# Side-chain replacements in a minibinder for a gamma-glutamylcyclotransferase

The target is glutathione-specific gamma-glutamylcyclotransferase from Myxococcia.

Target sequence: MTADAPVWVFGYGSLVWRPAMAYVARRAGRVEGWARRFWQASTDHRGTVEAPGRVLTLVPGDGAVWGMAYAIARDAWPDIEAALEVREQGGYARVTIDIGLAAGEQAGRVVETVAGLLYIATPANPQFIGPEPLEVTADIVRRSHGPSGSNVDYVLELDRALHAFGAADPDVSALAERVRAARSQPTPA

Starting binder: DSDEEIQDYFERFIEIIEASLRAKGASEEEIRREIRRLIRYFLRYARRTGNERLAAFVERKLR

Modelled complex:
Amino acid sequence: MTADAPVWVFGYGSLVWRPAMAYVARRAGRVEGWARRFWQASTDHRGTVEAPGRVLTLVPGDGAVWGMAYAIARDAWPDIEAALEVREQGGYARVTIDIGLAAGEQAGRVVETVAGLLYIATPANPQFIGPEPLEVTADIVRRSHGPSGSNVDYVLELDRALHAFGAADPDVSALAERVRAARSQPTPA
Amino acid sequence: DSDEEIQDYFERFIEIIEASLRAKGASEEEIRREIRRLIRYFLRYARRTGNERLAAFVERKLR
């Protein structure tokens, strides 16, 4: 066989339920030594420049993160790489990581390990906020909306998607509970 | 606390980047250059957020 191995990309945020690229395989994946944190401002998808939202990045941590790993055909990779780098404009780091793959799309027993790519926001990104108290983040999420929809929807859809493939994340669920409980009240513009 | 969390992030992130660069075959010189670039970004972040304790912590790593 002469086909090159695919490029694996790890999705931990919106890529979990809204992959914006063509792929030849999708498998639940685990990356060790990382944690989800809502430490990134969103000025263009889940918020605006005037009222930025909060979205995920990964940060070093003691546990593991389950997400969705996407295999991209090697011949399709240059176009997808270019699109990902435009989307992640300025300040996103690309890190090579080991991804523990489950047999299919459900989190569970790791059956294979591959090298893959992880795109994370860091302090080099001007929109990197860093740590905030949970209730501060929840207040921002309740009020923010952008062209991709409300920030509440981002958090709730992510939490639901993670639960659906056995990858529930306590940090995401904690925020989801805070913003679900408060969403019954209309928010002035 | 937030200061401890962001300092832990900085230290662990630097370690991850070093390991990633070594796995790609980067020389010690390339690694040192990239780590210094990352340290300058953390310092800029610390100043932007008014975190003088983080700034001092990060500056010690340049030595």
């Amino acid at each position: 066989m002469t086909a090159d191995a695919p490029v694996w990309v790890f999705g931990y945020g919106s890529l979990v339920w809204r992959p914006a690229m063509a792929y030849v395989a999708r498998r639940a994946g685990r990356v060790e030594g990382w944690a989800r944190r809502f430490w990134q401002a969103s000025t263009d998808h889940r918020g605006t420049v005037e009222a930025p939202g909060r979205v995920l990045t990964l940060v070093p941590g003691d546990g593991a993160v389950w997400g969705m790993a996407y295999a991209i055909a090697r011949d399709a990779w240059p176009d997808i790489e270019a699109a990902l780098e435009v989307r992640e404009q300025g300040g996103y780091a690309r890190v090579t990581i080991d991804i523990g793959l489950a047999a299919g799309e459900q989190a569970g027993r790791v059956v294979e390990t591959v090298a893959g790519l992880l795109y994370i926001a860091t302090p080099a990104n001007p929109q990197f906020i860093g740590p905030e108290p949970l209730e501060v983040t929840a207040d921002i999420v309740r009020r923010s909306h952008g062209p991709s929809g409300s920030n509440v929807d981002y958090v709730l859809e992510l939490d639901r998607a993670l639960h659906a493939f056995g990858a529930a994340d306590p940090d995401v669920s904690a925020l989801a509970e805070r913003v679900r409980a408060a969403r019954s009240q209309p928010t002035p513009a | 606390d937030s200061d401890e969390e962001i300092q832990d992030y900085f230290e662990r992130f630097i370690e991850i980047i070093e390991a990633s660069l070594r796995a790609k075959g980067a020389s010690e010189e390339e690694i040192r250059r990239e780590i210094r670039r990352l340290i300058r970004y953390f310092l800029r972040y610390a100043r932007r957020t008014g975190n003088e304790r983080l700034a001092a912590f990060v500056e010690r790593k340049l030595r």

All structures and effects on binding here are estimates from computation, not measurements.

## I6→M

I6, in the binder's first helix, rests against target loop residues F128 and P131. With methionine here, binding would probably be much improved, and this candidate becomes the running best.

M6 keeps both partners. Binder F13 gains target W34, while binder E5 loses its salt bridge to target R37 and binder Y9 leaves target W39 and F128. The flexible, unbranched side chain may let the helix settle better, though these contacts hardly explain so large a gain.

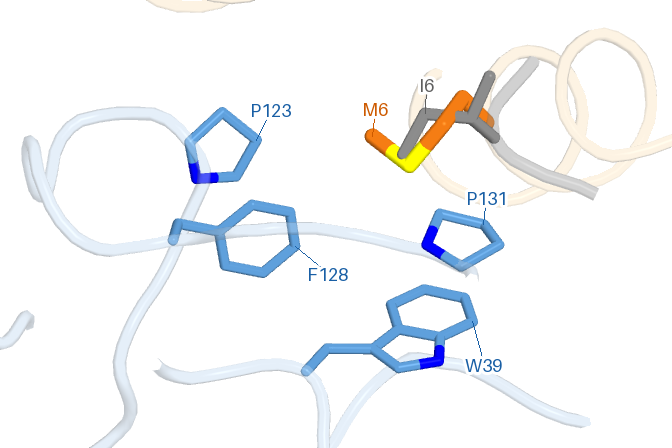
I6→M near target W39, F128 and P131, with the old side chain gray, the new one orange and target residues blue. Each close-up shows one of several predicted models, with close polar atoms joined by dashes; the text goes by what most predictions agree on, which may be fewer bonds.

## S2→L/E5→Y

Near the binder's N-terminus, S2 touches target P131, and E5 touches target W39 and P131. Predicted binding goes down sharply, so the candidate is dropped.

No reliable bound arrangement emerges. The larger side chains may crowd these loops.

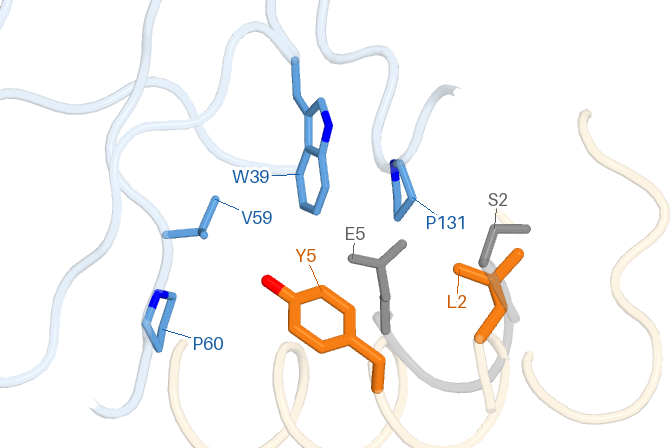
S2→L/E5→Y near target W39, V59, P60 and P131.

## Y9→F/R12→K/Y41→E/R48→K

In the first helix, Y9 lies against target V59, P60 and P123, while R12 touches target P60 and forms a salt bridge with D62. In the second, Y41 meets target A124, and R48 hydrogen-bonds to the backbone of target P126 and F128. The modelled interaction loses much strength against the running best, which stands.

F9, K12 and E41 keep their partners, but K48 makes no lasting contact. Binder Y45 loses its packing against target I129, and binder K24 gains target T96. Lysine may be unable to bridge backbone oxygens as arginine does, though any of the replacements could contribute.

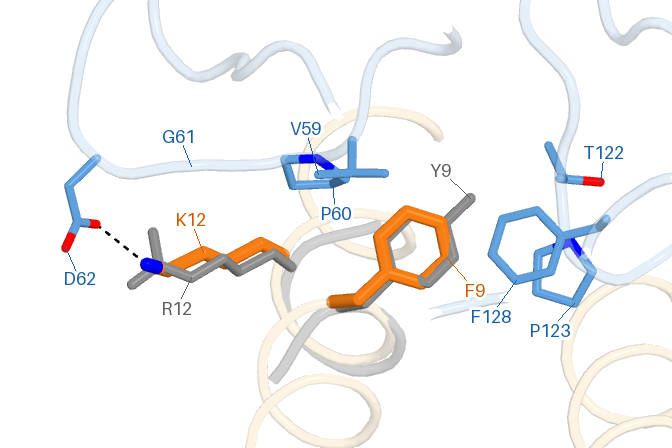
Y9→F and R12→K near target V59, P60, D62 and P123.

## Y9→I/S20→I

Y9 covers target V59, P60 and P123, while S20, farther along the first helix, grazes target T96. With both changed to isoleucine, binding would probably be badly compromised, and neither is kept.

The binder's placement becomes uncertain. A short, branched side chain may fail to span the surface that tyrosine covers.

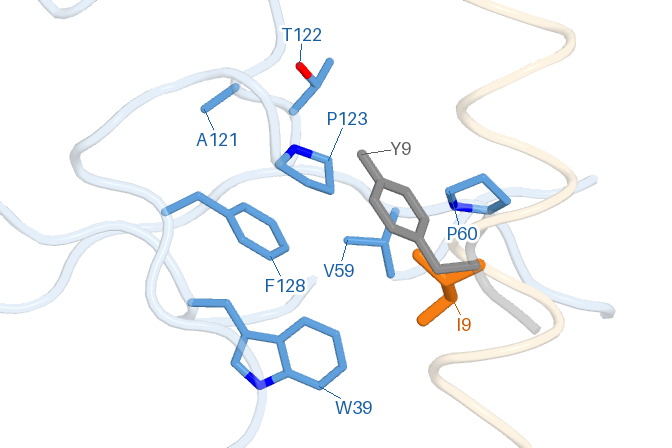
Y9→I near target V59, P60 and P123.

## Y45→L

Y45, in the second helix, lies along target P123, F128 and I129 and hydrogen-bonds to the I129 backbone. Expected binding falls steeply, so tyrosine stays.

No convincing complex is predicted. Leucine lacks both the ring and the hydroxyl, and because it is the only replacement, the loss points to Y45 as an anchor.

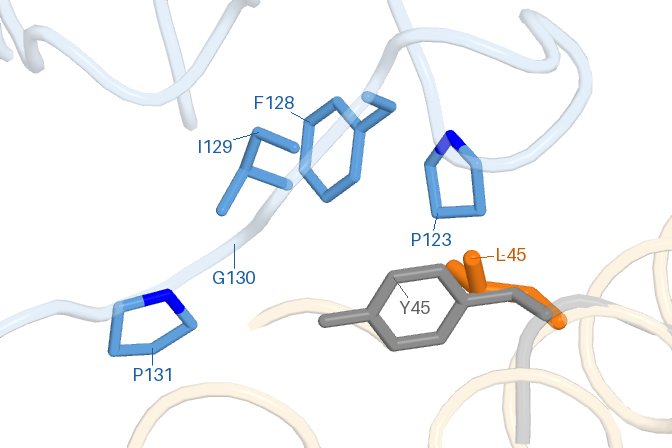
Y45→L, overlaid on the earlier design's pose, near target P123, F128 and I129.

## S2→I/Y9→M/F13→V/S20→Y

Along the first helix, S2 touches target P131, Y9 covers target V59, P60 and P123, F13 meets target W34, P60, I120 and T122, and S20 skims target T96. The computed interaction is far weaker than that of the running best, and the candidate is discarded.

The docking is unreliable. Removing central aromatic rings may hollow out the interface, and valine favors helices poorly.

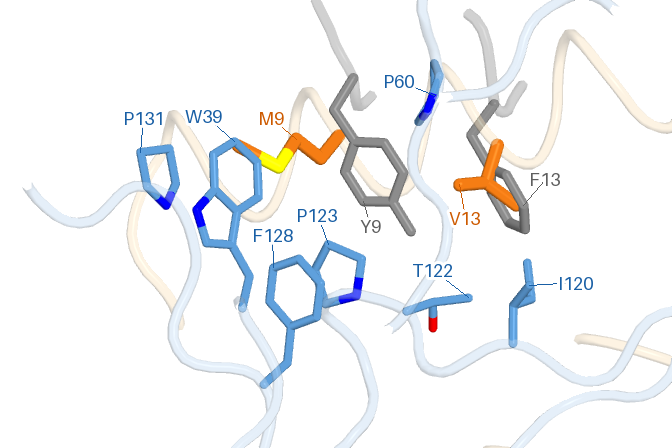
Y9→M and F13→V near target P60, I120, T122 and P123.

## F42→A/Y45→F/K61→A/R63→A

F42 and Y45 share target P123, and Y45 also holds target F128 and I129. K61 and R63, at the binder's C-terminus, have no regular partners. These replacements would probably impair binding severely, so none carries forward.

The prediction settles on no clear arrangement. Losing the F42 ring or the Y45 hydroxyl could be responsible, but this candidate cannot separate them.

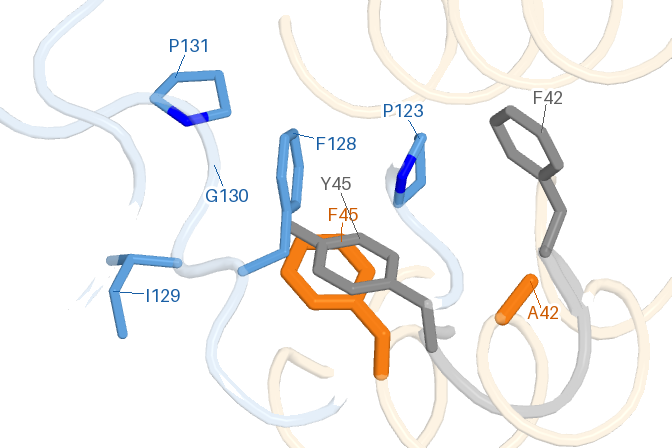
F42→A and Y45→F near target P123, F128 and I129.

## K24→R

K24, late in the first helix, only brushes target T96. With arginine, predicted binding goes down, and lysine is retained.

R24 makes equally little contact. Binder Y9 regains target F128, and binder S20 hydrogen-bonds to the target's T96 backbone, so the contacts leave the decline unexplained.

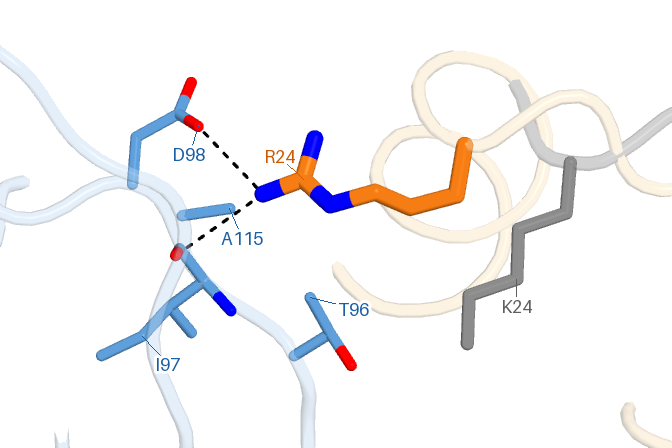
K24→R near target T96, I97 and D98.

## M6→F/R12→Y/F42→L/Y45→L

M6 touches target F128 and P131, R12 pairs with target D62, and F42 and Y45 press on the target loop around P123. The modelled interaction weakens greatly against the running best, which remains in place.

No dependable complex results. Y45→L was costly alone and may suffice here, although the salt bridge is also forfeited.

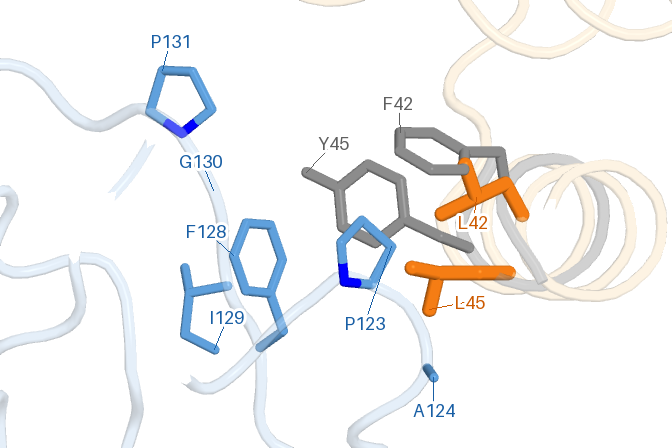
F42→L and Y45→L, overlaid on the earlier design's pose, near target P123, F128 and I129.

## R12→V/K24→N

R12 lies against target P60 and pairs with D62, while K24 grazes target T96. Binding would probably suffer greatly with these replacements, and both are set aside.

The binder finds no well-defined position. Valine offers neither the reach nor the positive charge to engage D62, a plausible but unisolated cause.

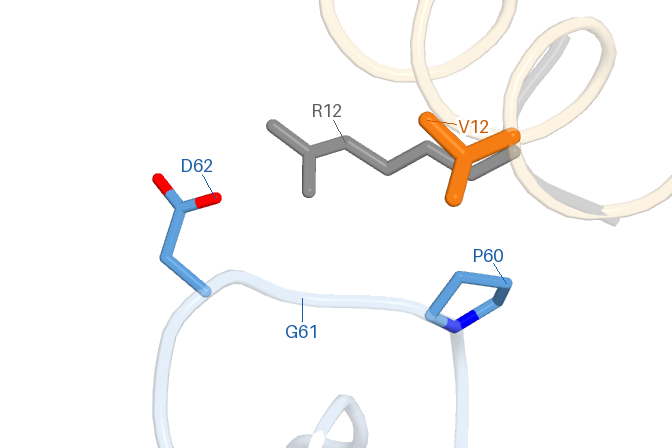
R12→V, overlaid on the earlier design's pose, near target P60, G61 and D62.

## Y45→I

Y45 contacts target P123, F128 and I129, including the I129 backbone. With isoleucine, expected binding drops sharply, so tyrosine again stays.

The bound arrangement is uncertain. As with leucine, hydrophobicity alone seems a poor substitute for a long aromatic side chain ending in a hydrogen-bond donor.

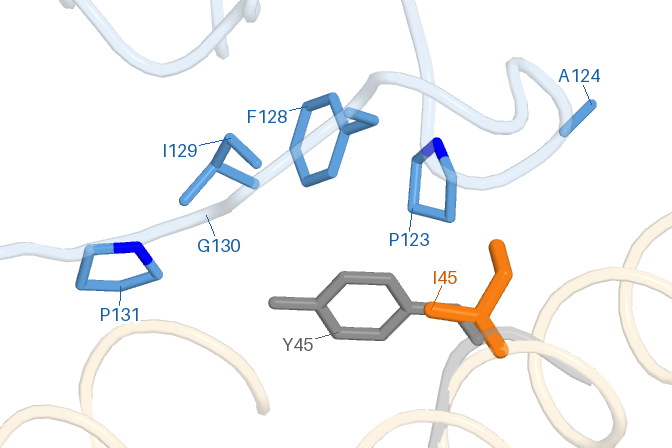
Y45→I, overlaid on the earlier design's pose, near target P123, F128 and I129.

## Y9→K/R12→K/K24→E/R48→N

Y9 covers target V59, P60 and P123, R12 pairs with target D62, K24 skims target T96, and R48 binds the target backbone at P126 and F128. The predicted interaction loses a great deal of strength, and the running best is unchanged.

No trustworthy placement appears. K9 would put charge against a nonpolar patch, and N48 may be too short to reach the loop.

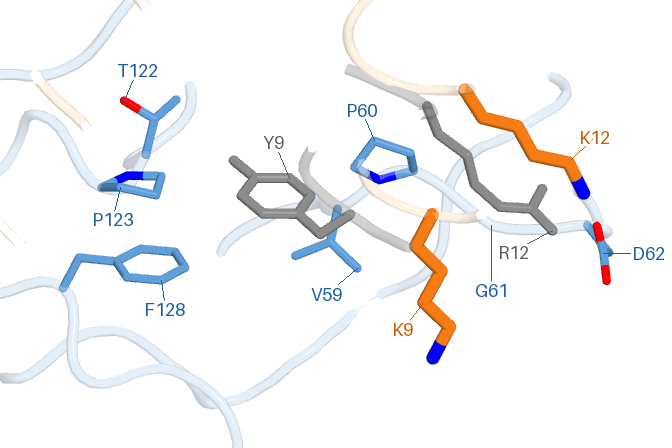
Y9→K and R12→K, overlaid on the earlier design's pose, near target V59, P60, D62 and P123.

## Y41→H/R53→G

Y41 touches target A124, while R53, in the third helix, has no persistent target contact. With these replacements, binding would probably be improved, and both join M6 in the running best.

H41 still meets A124, G53 stays clear of the target, and binder Y9 regains target F128. A smaller ring may suit this loop, or glycine may adjust the binder's fold; neither is tested alone.

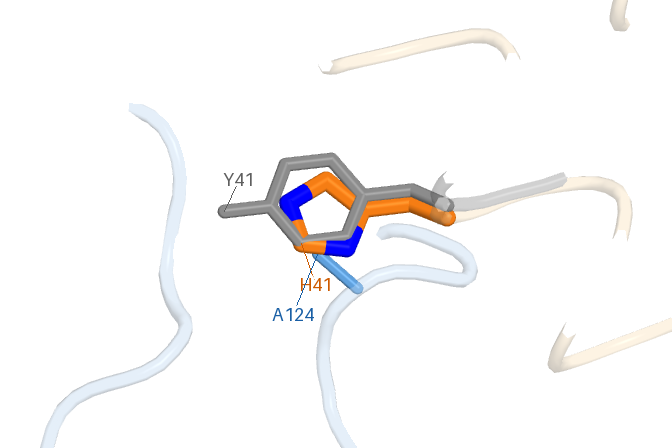
Y41→H beside target A124.

## E5→D/R12→M/F13→E/I16→W

In the first helix, E5 touches target W39 and P131, R12 pairs with target D62, and F13 and I16 both contact target W34 and P60. Computed binding goes far down, and the candidate is abandoned.

The complex is poorly defined. E13 would likely bury a charge, W16 may be too bulky, and M12 cannot form the salt bridge.

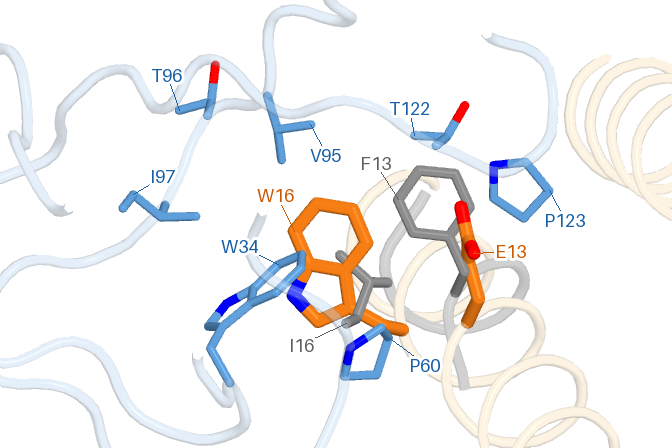
F13→E and I16→W near target W34, P60 and T122.

## F13→L/I17→M/S20→N/K24→E

F13 meets target W34, P60, I120 and T122. I17 and S20 only graze target V95 and T96, respectively, and K24 now hydrogen-bonds to T96. The modelled interaction gains strength over the running best, and all four replacements carry forward.

L13 keeps just P60 and T122, but M17 and N20 both settle against V95. N20 hydrogen-bonds to the T96 backbone, and E24 preserves the bond to T96. Binder M6 and Y9 gain target W39, while M6 leaves target F128 and binder R48 stops packing against target P126. Closer engagement of the V95–T96 strand may explain the gain, which belongs to the whole set.

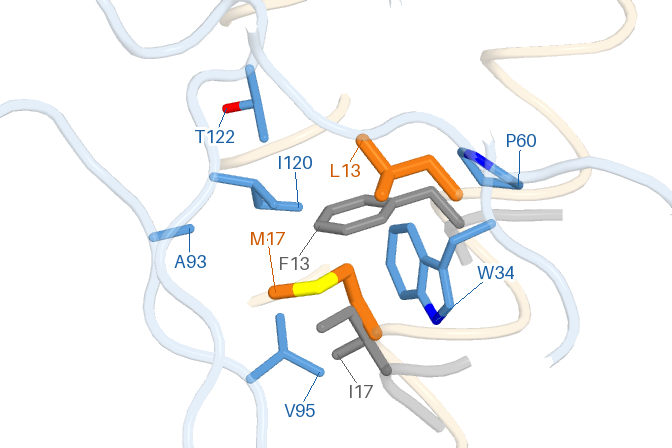
F13→L and I17→M near target W34, P60, V95 and T122.

## R12→E/Y45→L

R12 touches target P60 and pairs with D62, while Y45 holds target P123, F128 and I129. With these replacements, binding would probably be compromised, so the running best stands.

E12 keeps P60 but loses the salt bridge, placing like charges near each other. L45 keeps P123 and F128 but loses I129 and its hydrogen bond. Binder N20 gains a bond to the target's R94 backbone, which apparently cannot compensate.

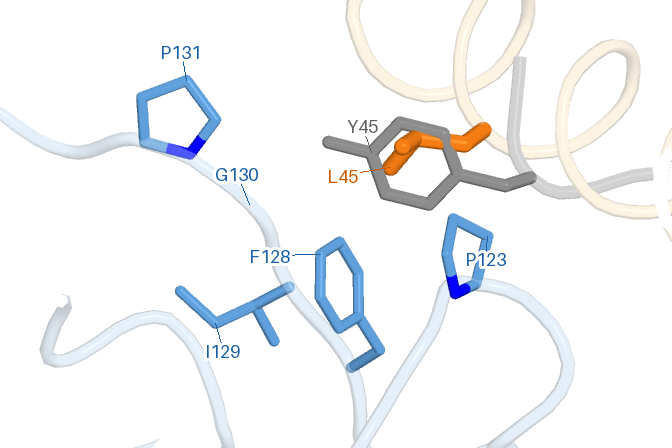
Y45→L near target P123, F128 and I129.

## The final design

The best design overall carries I6→M/F13→L/I17→M/S20→N/K24→E/Y41→H/R53→G. It is predicted to bind far better than the starting binder, with a confidently modelled interface.

Final binder: DSDEEMQDYFERLIEIMEANLRAEGASEEEIRREIRRLIRHFLRYARRTGNEGLAAFVERKLR

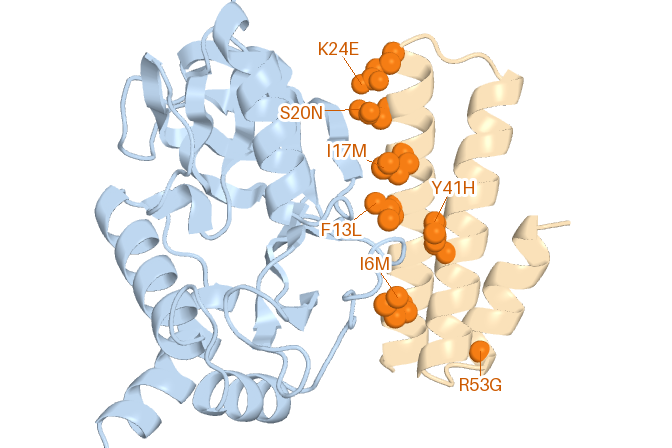
The whole final complex, with the target pale blue, the binder pale orange and side chains that differ from the start as orange spheres.

## What this target wants

The predictions favor a largely nonpolar first-helix face: methionine at binder position 6 against target W39 and P131, tyrosine at 9 across target V59, P60 and P123, and hydrophobic residues at 13 and 16 around target P60. At the edges, they favor R12 opposite target D62 and, as a set with L13, the binder's M17, N20 and E24 along target V95 and T96.

On the second helix, the clearest preference is tyrosine at 45, which packs along the target's P123–I129 loop and bonds to its backbone. Binder H41, F42 and R48 support it, with R48 supplying another backbone hydrogen bond.

The predictions argue against leucine or isoleucine at binder position 45 and arginine at 24. Less certainly, because these changes came in groups, they discourage charge at 9 or 13, loss of positive charge at 12, shorter side chains at 42 or 48, and extra bulk at 2, 5 or 16.